Engineer: The target is the gamma-butyrobetaine hydroxylase-like N-terminal domain-containing protein from Acidobacteriota: MEGTAMDNRQAFEPREIVQEDDANLRITWADGQICRYRAPQLRRMCPCAQCVNEWTGERILRAEAVSDDLTIKDIQLVGRYALSFRWSDGHEAGIYSFRYLRQLCDAGATDEVSEKDGGTDAA

The starting antibody Fv, numbered sequentially along each chain, is: VH: QVQLVQSGAEVKKPGASVKVSCKASGYSFKNYLLNWVRQAPGQGLEWMGWIIAFNGETNYAQKVQGRVTMTADTSTSTAYMDLRSLRSDDTAVYYCARLGYISGSSSLDVWGQGTTVTVSS VL: DIVMTQTPLSLSVTPGQPASISCKSSQSVFISGLSPELYWYLQKPGQPPQLLIYKASNRASGVPDRFSGSGSGTDFTLKISRVEAEDVGIYYCMQSYDDPYTFGQGTKVEIK

Predicted structure:
Amino acid sequence: MEGTAMDNRQAFEPREIVQEDDANLRITWADGQICRYRAPQLRRMCPCAQCVNEWTGERILRAEAVSDDLTIKDIQLVGRYALSFRWSDGHEAGIYSFRYLRQLCDAGATDEVSEKDGGTDAA
Amino acid sequence: QVQLVQSGAEVKKPGASVKVSCKASGYSFKNYLLNWVRQAPGQGLEWMGWIIAFNGETNYAQKVQGRVTMTADTSTSTAYMDLRSLRSDDTAVYYCARLGYISGSSSLDVWGQGTTVTVSS
Amino acid sequence: DIVMTQTPLSLSVTPGQPASISCKSSQSVFISGLSPELYWYLQKPGQPPQLLIYKASNRASGVPDRFSGSGSGTDFTLKISRVEAEDVGIYYCMQSYDDPYTFGQGTKVEIK
Repeated sequence: MEGTAMDNRQAFEPREIVQEDDANLRITWADGQICRYRAPQLRRMCPCAQCVNEWTGERILRAEAVSDDLTIKDIQLVGRYALSFRWSDGHEAGIYSFRYLRQLCDAGATDEVSEKDGGTDAA
Repeated sequence: QVQLVQSGAEVKKPGASVKVSCKASGYSFKNYLLNWVRQAPGQGLEWMGWIIAFNGETNYAQKVQGRVTMTADTSTSTAYMDLRSLRSDDTAVYYCARLGYISGSSSLDVWGQGTTVTVSS
Repeated sequence: DIVMTQTPLSLSVTPGQPASISCKSSQSVFISGLSPELYWYLQKPGQPPQLLIYKASNRASGVPDRFSGSGSGTDFTLKISRVEAEDVGIYYCMQSYDDPYTFGQGTKVEIK
């Protein structure tokens, strides 16, 4: 991350949220950064108690349990705090804070085909 | 089935505190925000705040900031709203309501039955 | 705070006739790219509120199709095509776009 954008509230404040197709989400942050998220990878990173062990922090959800064809069926804004999703596999329990979504993008954990900085498909 | 069951009615004097409980069942309590909304007699609905059950984060309406504490006990799937320094204009029915997305529904989709709090001398 | 203004505050309707309730927000209640965070609730006498319409225009599960929501920007409308006795109560719009979440004043619907 370059400059002060990551230490700024603008880095966690969405300006625009667009589902570009059934498997691709774009968030434009108030600091100008554009983040793209593929649905299967975003689902693999679900932070809910079914997907992450609350005691250890270890991911319960195996990456291979999420279809590469998974889609987003609905997006719910949670105030100015988070997004939640309804996925094509029926899962809907996760609350993705904007801080978490920005962190995923900055770490390259978004499975973005056109991403510039991250370059990794880390789950 | 998803259900929120609240504690019983309370009668309090000005200056006291009240703690209302909201027990959740039928869903993964820690994965949802729980909201508190109140309604004074003959009046509309007023949002008081929410708590995220799994991490304890809260967001309070400015009108009650400093007098309210919201907590959650994930081991009992129970949320609590503690309102301090009560005044007569705090007389209301207090509701808990889940913020979530189930089957196309969103925002405050499940409500408790309400808890009447009466503040009088 | 986003002010939600409902009109009318009271309706008296002959059974089987339509009803229409307006809700105006003091500012936009959406992030560009998403549906409005605008909701309609019905509070029947002696009951907690129940969700009717989510994201301005979508009926919640189990809500009869005589209820419809519409609108964009700052102007939203709830319509009941044929009011029935079970529709009596107070209707609230609510925004959850920005904190604090705010409700309209309510519209009381009664049967003549």

Analyst: All structures and binding effects here are computed, not measured.

Engineer: What does the first trial, light-chain S32->W + G33->V in CDR-L1, do?

Analyst: Predicted affinity is much lower. Light-chain S32 hydrogen-bonds to target E16 and pairs backbones with target I17, while light-chain G33 lies just against target I17 and V18. The variant cannot be placed reliably, so crowding by the larger side chains is only an inference.

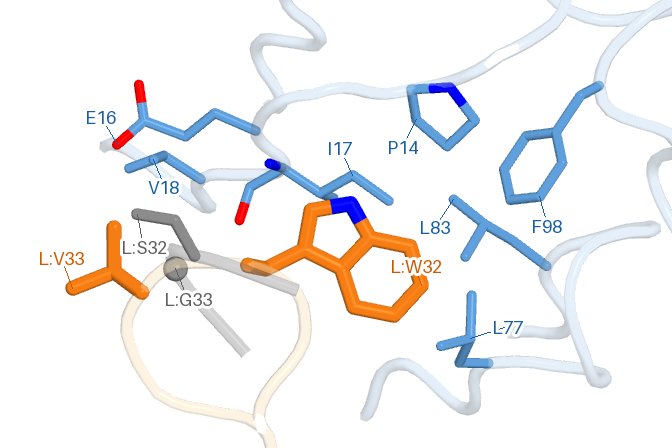
Light-chain S32->W + G33->V overlaid on the earlier pose near target E16, I17 and V18, with old side chains gray, new ones orange and target residues blue. Only one of the repeated predictions is pictured each time, with dashes for its possible hydrogen bonds; a bond that most other predictions lack is treated as absent in the text.

Engineer: What about heavy-chain I52->L + S105->G + S106->G?

Analyst: The modelled interaction gets much stronger, and this becomes the working design. In CDR-H2, residue 52 moves from target Y81 to I95, and heavy-chain F54 gains packing against target C48, A49 and E54. In CDR-H3, S106 gives up its hydrogen bond to target Q76, which both glycines only graze. They may let the loop settle better, but no mutation is tested alone.

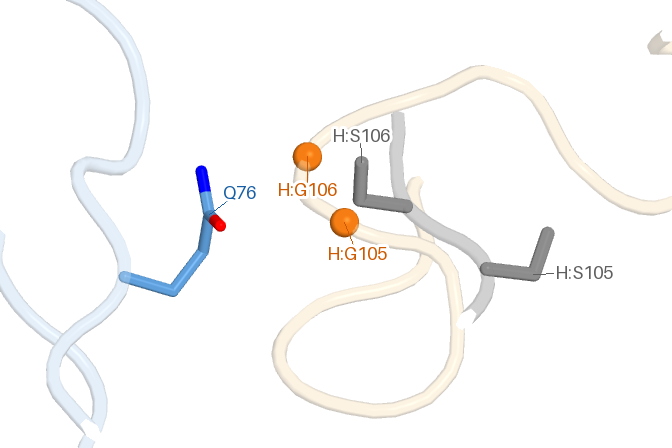
Heavy-chain S105->G + S106->G beside target Q76, with the old binder overlaid on the new pose.

Engineer: And light-chain E37->R + D98->S?

Analyst: That is computed to be strongly unfavorable. Light-chain E37 hydrogen-bonds to target Q76 and touches L77, while light-chain D98 rests against target R80. No dependable pose emerges for the variant. Arginine may be too long here, and removing an acid beside target R80 may also cost something.

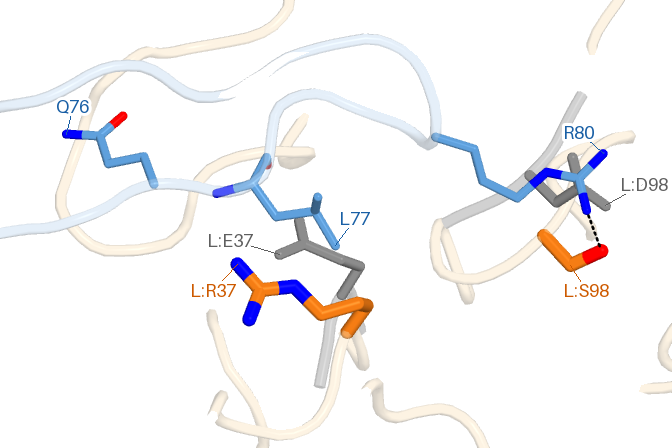
Light-chain E37->R + D98->S with target Q76, L77 and R80.

Engineer: How does heavy-chain I102->W + light-chain E37->F fare?

Analyst: It is expected to reduce affinity. Heavy-chain I102 in CDR-H3 touches target R86 and E92, and tryptophan spreads onto target D74 through Q76, S84 and F85 too. But phenylalanine cannot keep the hydrogen bond to target Q76, and the pose shifts. Broader contact need not mean better fit.

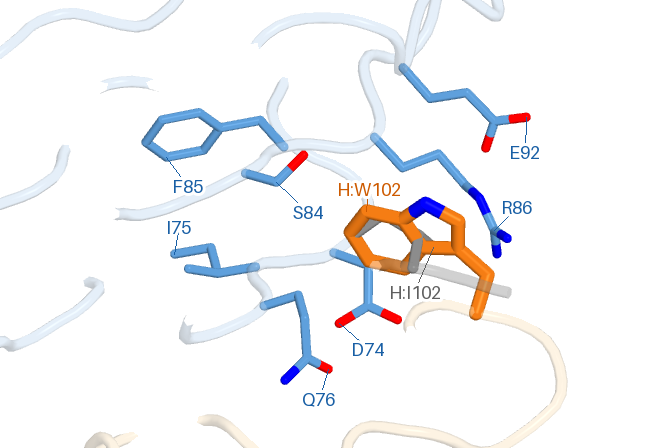
Heavy-chain I102->W among target D74, Q76, F85, R86 and E92.

Engineer: What happens with heavy-chain I102->G + light-chain Y101->L?

Analyst: The modelled interaction gets far weaker. Glycine trades packing against target R86 and E92 for a backbone hydrogen bond to target Q76, and the CDR-L3 leucine loses tyrosine's faint contact with target G79. Some CDR-H2 packing also goes, and the new bond apparently cannot compensate.

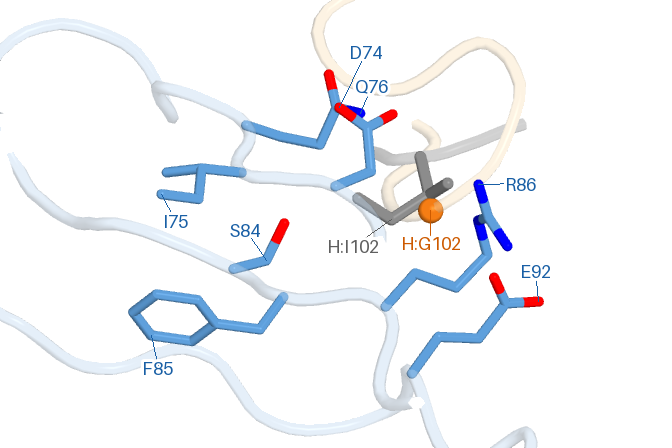
Heavy-chain I102->G near target Q76, R86 and E92.

Engineer: And heavy-chain I102->T + light-chain I31->L + light-chain Y101->F?

Analyst: Predicted affinity is about the same, so the working design stays. Threonine lets go of target R86 and E92. Meanwhile, leucine adds target R15 to its contacts, phenylalanine settles against target G79, and light-chain D98 gains a salt bridge to target R80. Gains and losses may cancel.

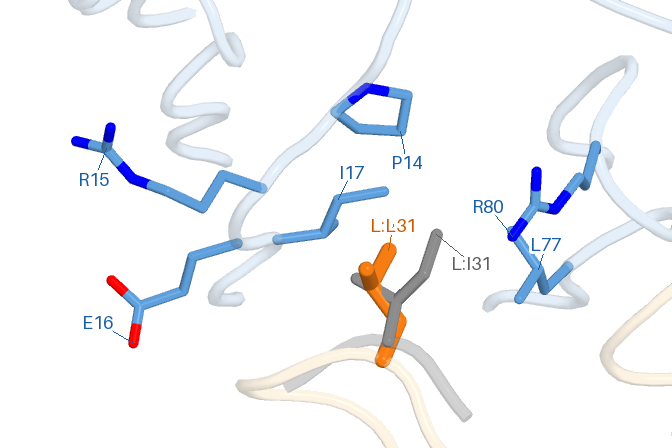
Light-chain I31->L with target P14, R15, I17 and L77.

Engineer: What does light-chain E37->Q + S96->G give?

Analyst: Predicted affinity is higher, and both mutations are carried forward. Glutamine keeps the hydrogen bond to target Q76 and the packing against L77, plausibly sparing the cost of burying a charge. Light-chain residue 96 only skims target G79 either way. Heavy-chain N31 also gains a hydrogen bond to target Q50, though neither mutation can take sole credit.

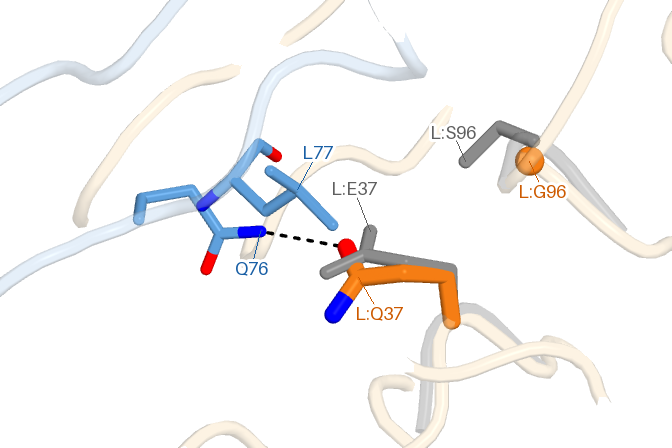
Light-chain E37->Q + S96->G with target Q76 and L77.

Engineer: How about heavy-chain N31->W + heavy-chain Y101->E + light-chain Y39->Q?

Analyst: This is expected to reduce affinity sharply. N31 in CDR-H1 hydrogen-bonds to target Q50 and the A49 backbone, heavy-chain Y101 covers target V78, S84 and I95, and light-chain Y39 grazes target Q76. The variant's pose is uncertain, but replacing a small polar group with bulk and putting charge on a largely nonpolar patch could both hurt.

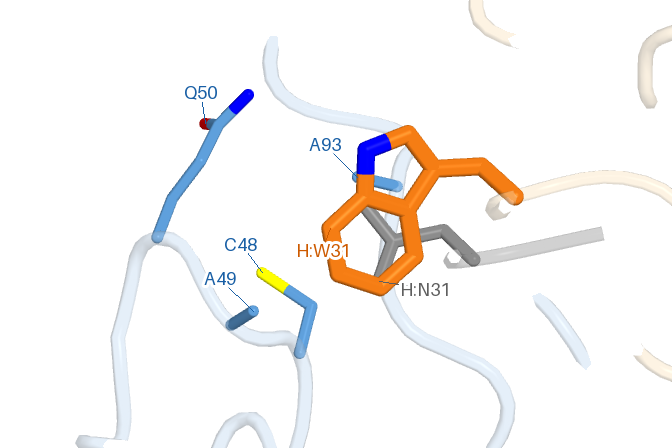
Heavy-chain N31->W near target C48, A49, Q50 and A93.

Engineer: And heavy-chain F54->Y + light-chain Y97->D?

Analyst: The pair is computed to be unfavorable. Heavy-chain residue 54 still touches target A49 and E54. In CDR-L3, aspartate forms a salt bridge with target R80 but loses tyrosine's packing against target L77 and R80, suggesting that the ring is worth more than the charge pair.

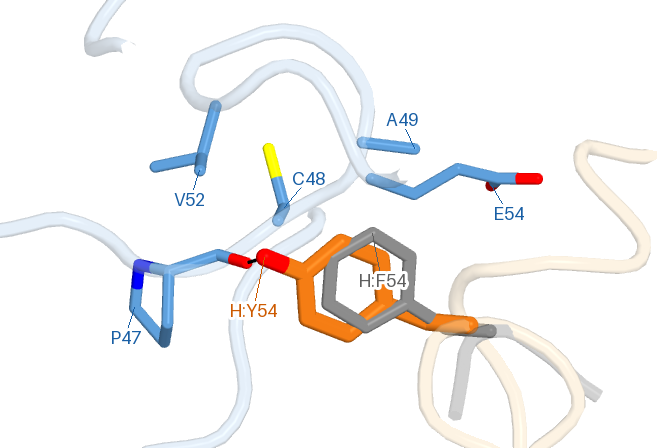
Heavy-chain F54->Y beside target C48, A49 and E54.

Engineer: What comes of heavy-chain I102->T + light-chain D98->V?

Analyst: The modelled interaction gets weaker. In the working design, heavy-chain I102 now reaches target D74, I75, F85, R86 and E92. Threonine keeps only E92, albeit with a hydrogen bond. Valine still touches target R80 but offers it no opposite charge, so either mutation could contribute.

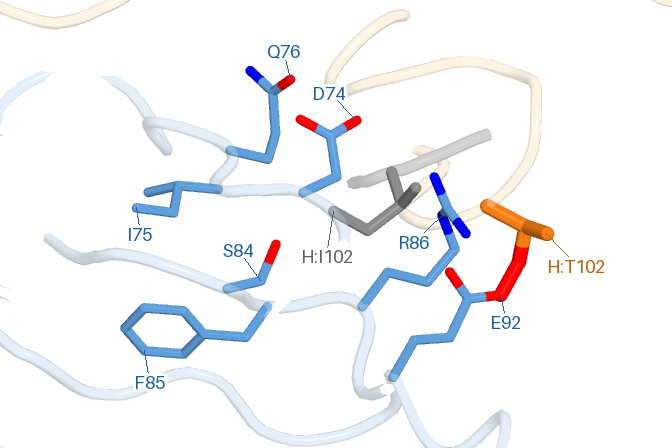
Heavy-chain I102->T among target D74, I75, F85, R86 and E92.

Engineer: And heavy-chain L99->D + Y101->Q + I102->W, all in CDR-H3?

Analyst: Predicted affinity is lower. Tryptophan packs widely and hydrogen-bonds to the backbone of target E92. However, aspartate scarcely reaches target V78, where leucine packs, and glutamine keeps target I95 while losing V78 and S84. Uncovering that nonpolar surface probably outweighs anything tryptophan adds.

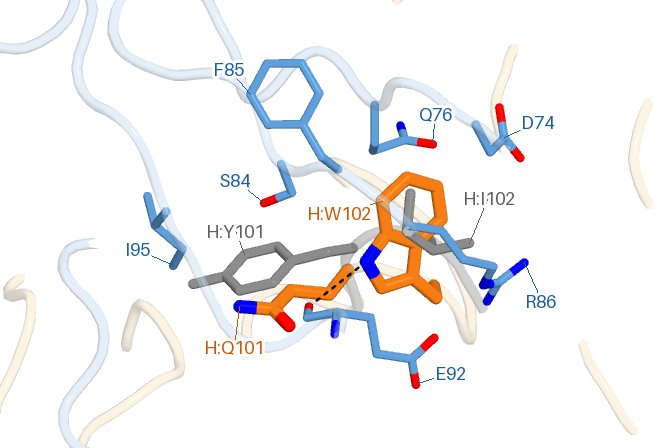
Heavy-chain Y101->Q + I102->W with target S84, R86, E92 and I95.

Engineer: What about heavy-chain L99->V + light-chain S32->G?

Analyst: That is computed to be very unfavorable. The shorter valine loses target V78. Glycine preserves the backbone pairing with target I17 but gives up serine's hydrogen bond and packing with target E16. A new salt bridge from light-chain K55 to target D74 does not appear to make up the difference.

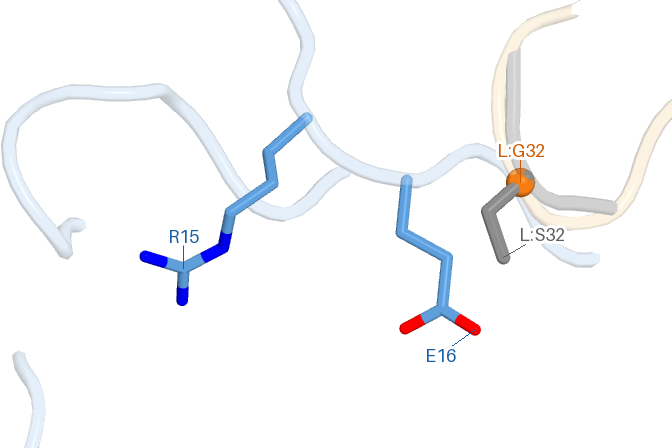
Light-chain S32->G beside target R15 and E16.

Engineer: How does heavy-chain G105->Y + light-chain Y39->T + light-chain G96->S compare?

Analyst: Predicted affinity is far lower. Tyrosine keeps the backbone hydrogen bond to target Q76 and adds packing, threonine loses a marginal touch there, and serine skims target G79 as glycine does. These local contacts explain little. Heavy-chain I102 does lose target D74 and I75, hinting at a disturbed loop.

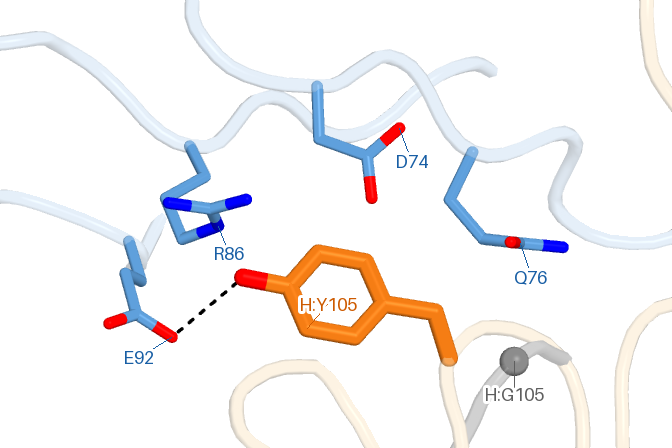
Heavy-chain G105->Y near target D74, Q76, R86 and E92.

Engineer: And heavy-chain S28->R + heavy-chain G105->A + light-chain S32->G?

Analyst: The modelled interaction becomes much weaker. Each position loses a hydrogen bond: heavy-chain 28 to target Q50, the heavy-chain 105 backbone to target Q76, and light-chain 32 to target E16. Glycine at heavy-chain 105 may allow a close fit that even a methyl group disturbs, though this trial does not isolate it.

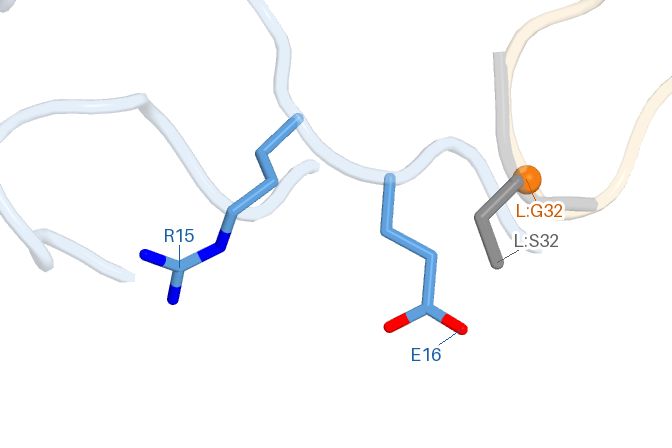
Light-chain S32->G with target R15 and E16.

Engineer: What does heavy-chain N31->T + heavy-chain E57->S + light-chain Y39->Q do?

Analyst: It is expected to reduce affinity greatly. Threonine still touches target A93 but lacks asparagine's hydrogen bonds to target A49 and Q50. Serine in CDR-H2 seems too short to replace glutamate's hydrogen bond and packing with target Y81. Light-chain residue 39 loses its slight contact with target Q76.

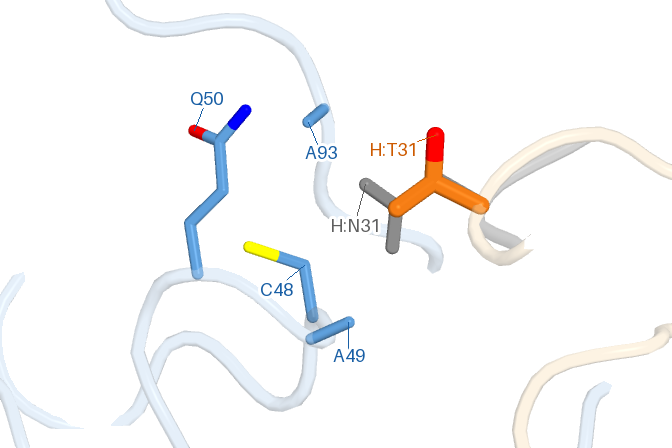
Heavy-chain N31->T near target C48, A49, Q50 and A93.

Engineer: And heavy-chain F54->L + light-chain D99->F?

Analyst: This pair is expected to enhance affinity, and it joins the working design. Leucine keeps target A49 and E54 and adds C48. In CDR-L3, an aspartate with no lasting contact becomes a ring lying against target G79 and Y81. Better nonpolar packing at either site could explain the gain.

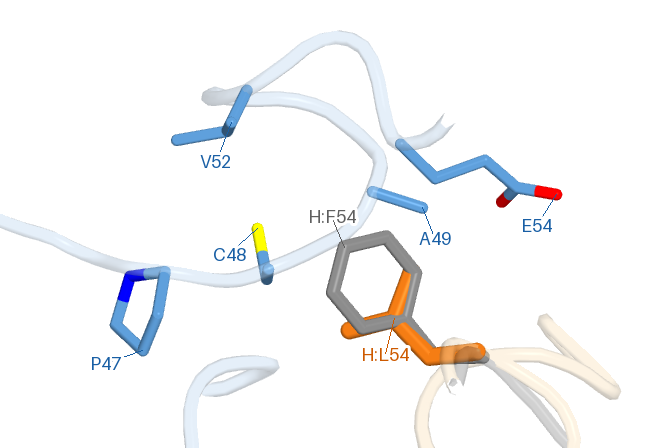
Heavy-chain F54->L beside target C48, A49 and E54.

Engineer: What about heavy-chain I102->T + heavy-chain G106->S + light-chain S32->T?

Analyst: Predicted affinity is lower. Heavy-chain T102 loses all of isoleucine's packing, and light-chain T32 still touches target E16 but no longer hydrogen-bonds to it. Heavy-chain S106 gains a backbone hydrogen bond to target Q76 as heavy-chain G105 loses one, which likely leaves little compensation.

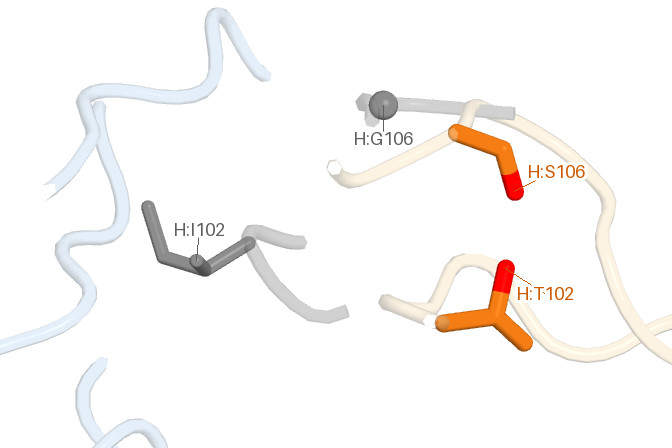
Heavy-chain I102->T + G106->S, with the old binder overlaid on the new pose and no target residue near enough to draw.

Engineer: Which variant ranks highest overall?

Analyst: The one combining heavy-chain I52->L + F54->L + S105->G + S106->G with light-chain E37->Q + S96->G + D99->F. Its modelled interface is confident, and its predicted affinity is much higher than the starting design's: VH: QVQLVQSGAEVKKPGASVKVSCKASGYSFKNYLLNWVRQAPGQGLEWMGWILALNGETNYAQKVQGRVTMTADTSTSTAYMDLRSLRSDDTAVYYCARLGYISGGGSLDVWGQGTTVTVSS VL: DIVMTQTPLSLSVTPGQPASISCKSSQSVFISGLSPQLYWYLQKPGQPPQLLIYKASNRASGVPDRFSGSGSGTDFTLKISRVEAEDVGIYYCMQGYDFPYTFGQGTKVEIK

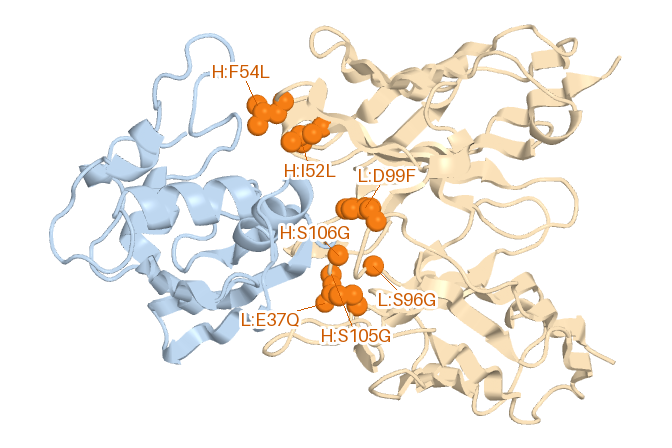
The final complex, with the target pale blue, the binder pale orange and side chains that differ from the start as orange spheres.

Engineer: So what does this target want from a binder?

Analyst: The mutations come in groups, so single-position preferences are inferences. The predictions favor nonpolar cover: heavy-chain L99 and Y101 over the target's V78 and I95 patch, heavy-chain I102 against target I75, F85 and R86, heavy-chain L54 beside target C48 and A49, and aromatic light-chain Y97 and F99 along target G79 to Y81.

They also favor well-fitted hydrogen bonds, from light-chain S32 to target E16 and I17, neutral light-chain Q37 to target Q76, heavy-chain N31 to target A49, and heavy-chain E57 to target Y81. Glycine appears to suit heavy-chain 105 and 106 and light-chain 96.

They disfavor bulk at light-chain 32 and 33, arginine or phenylalanine at light-chain 37, acids over target V78, and trimming side chains that make those hydrogen bonds. At heavy-chain 102, no variant with tryptophan, threonine or glycine improves predicted affinity, so a medium-sized hydrophobic side chain remains the favored choice.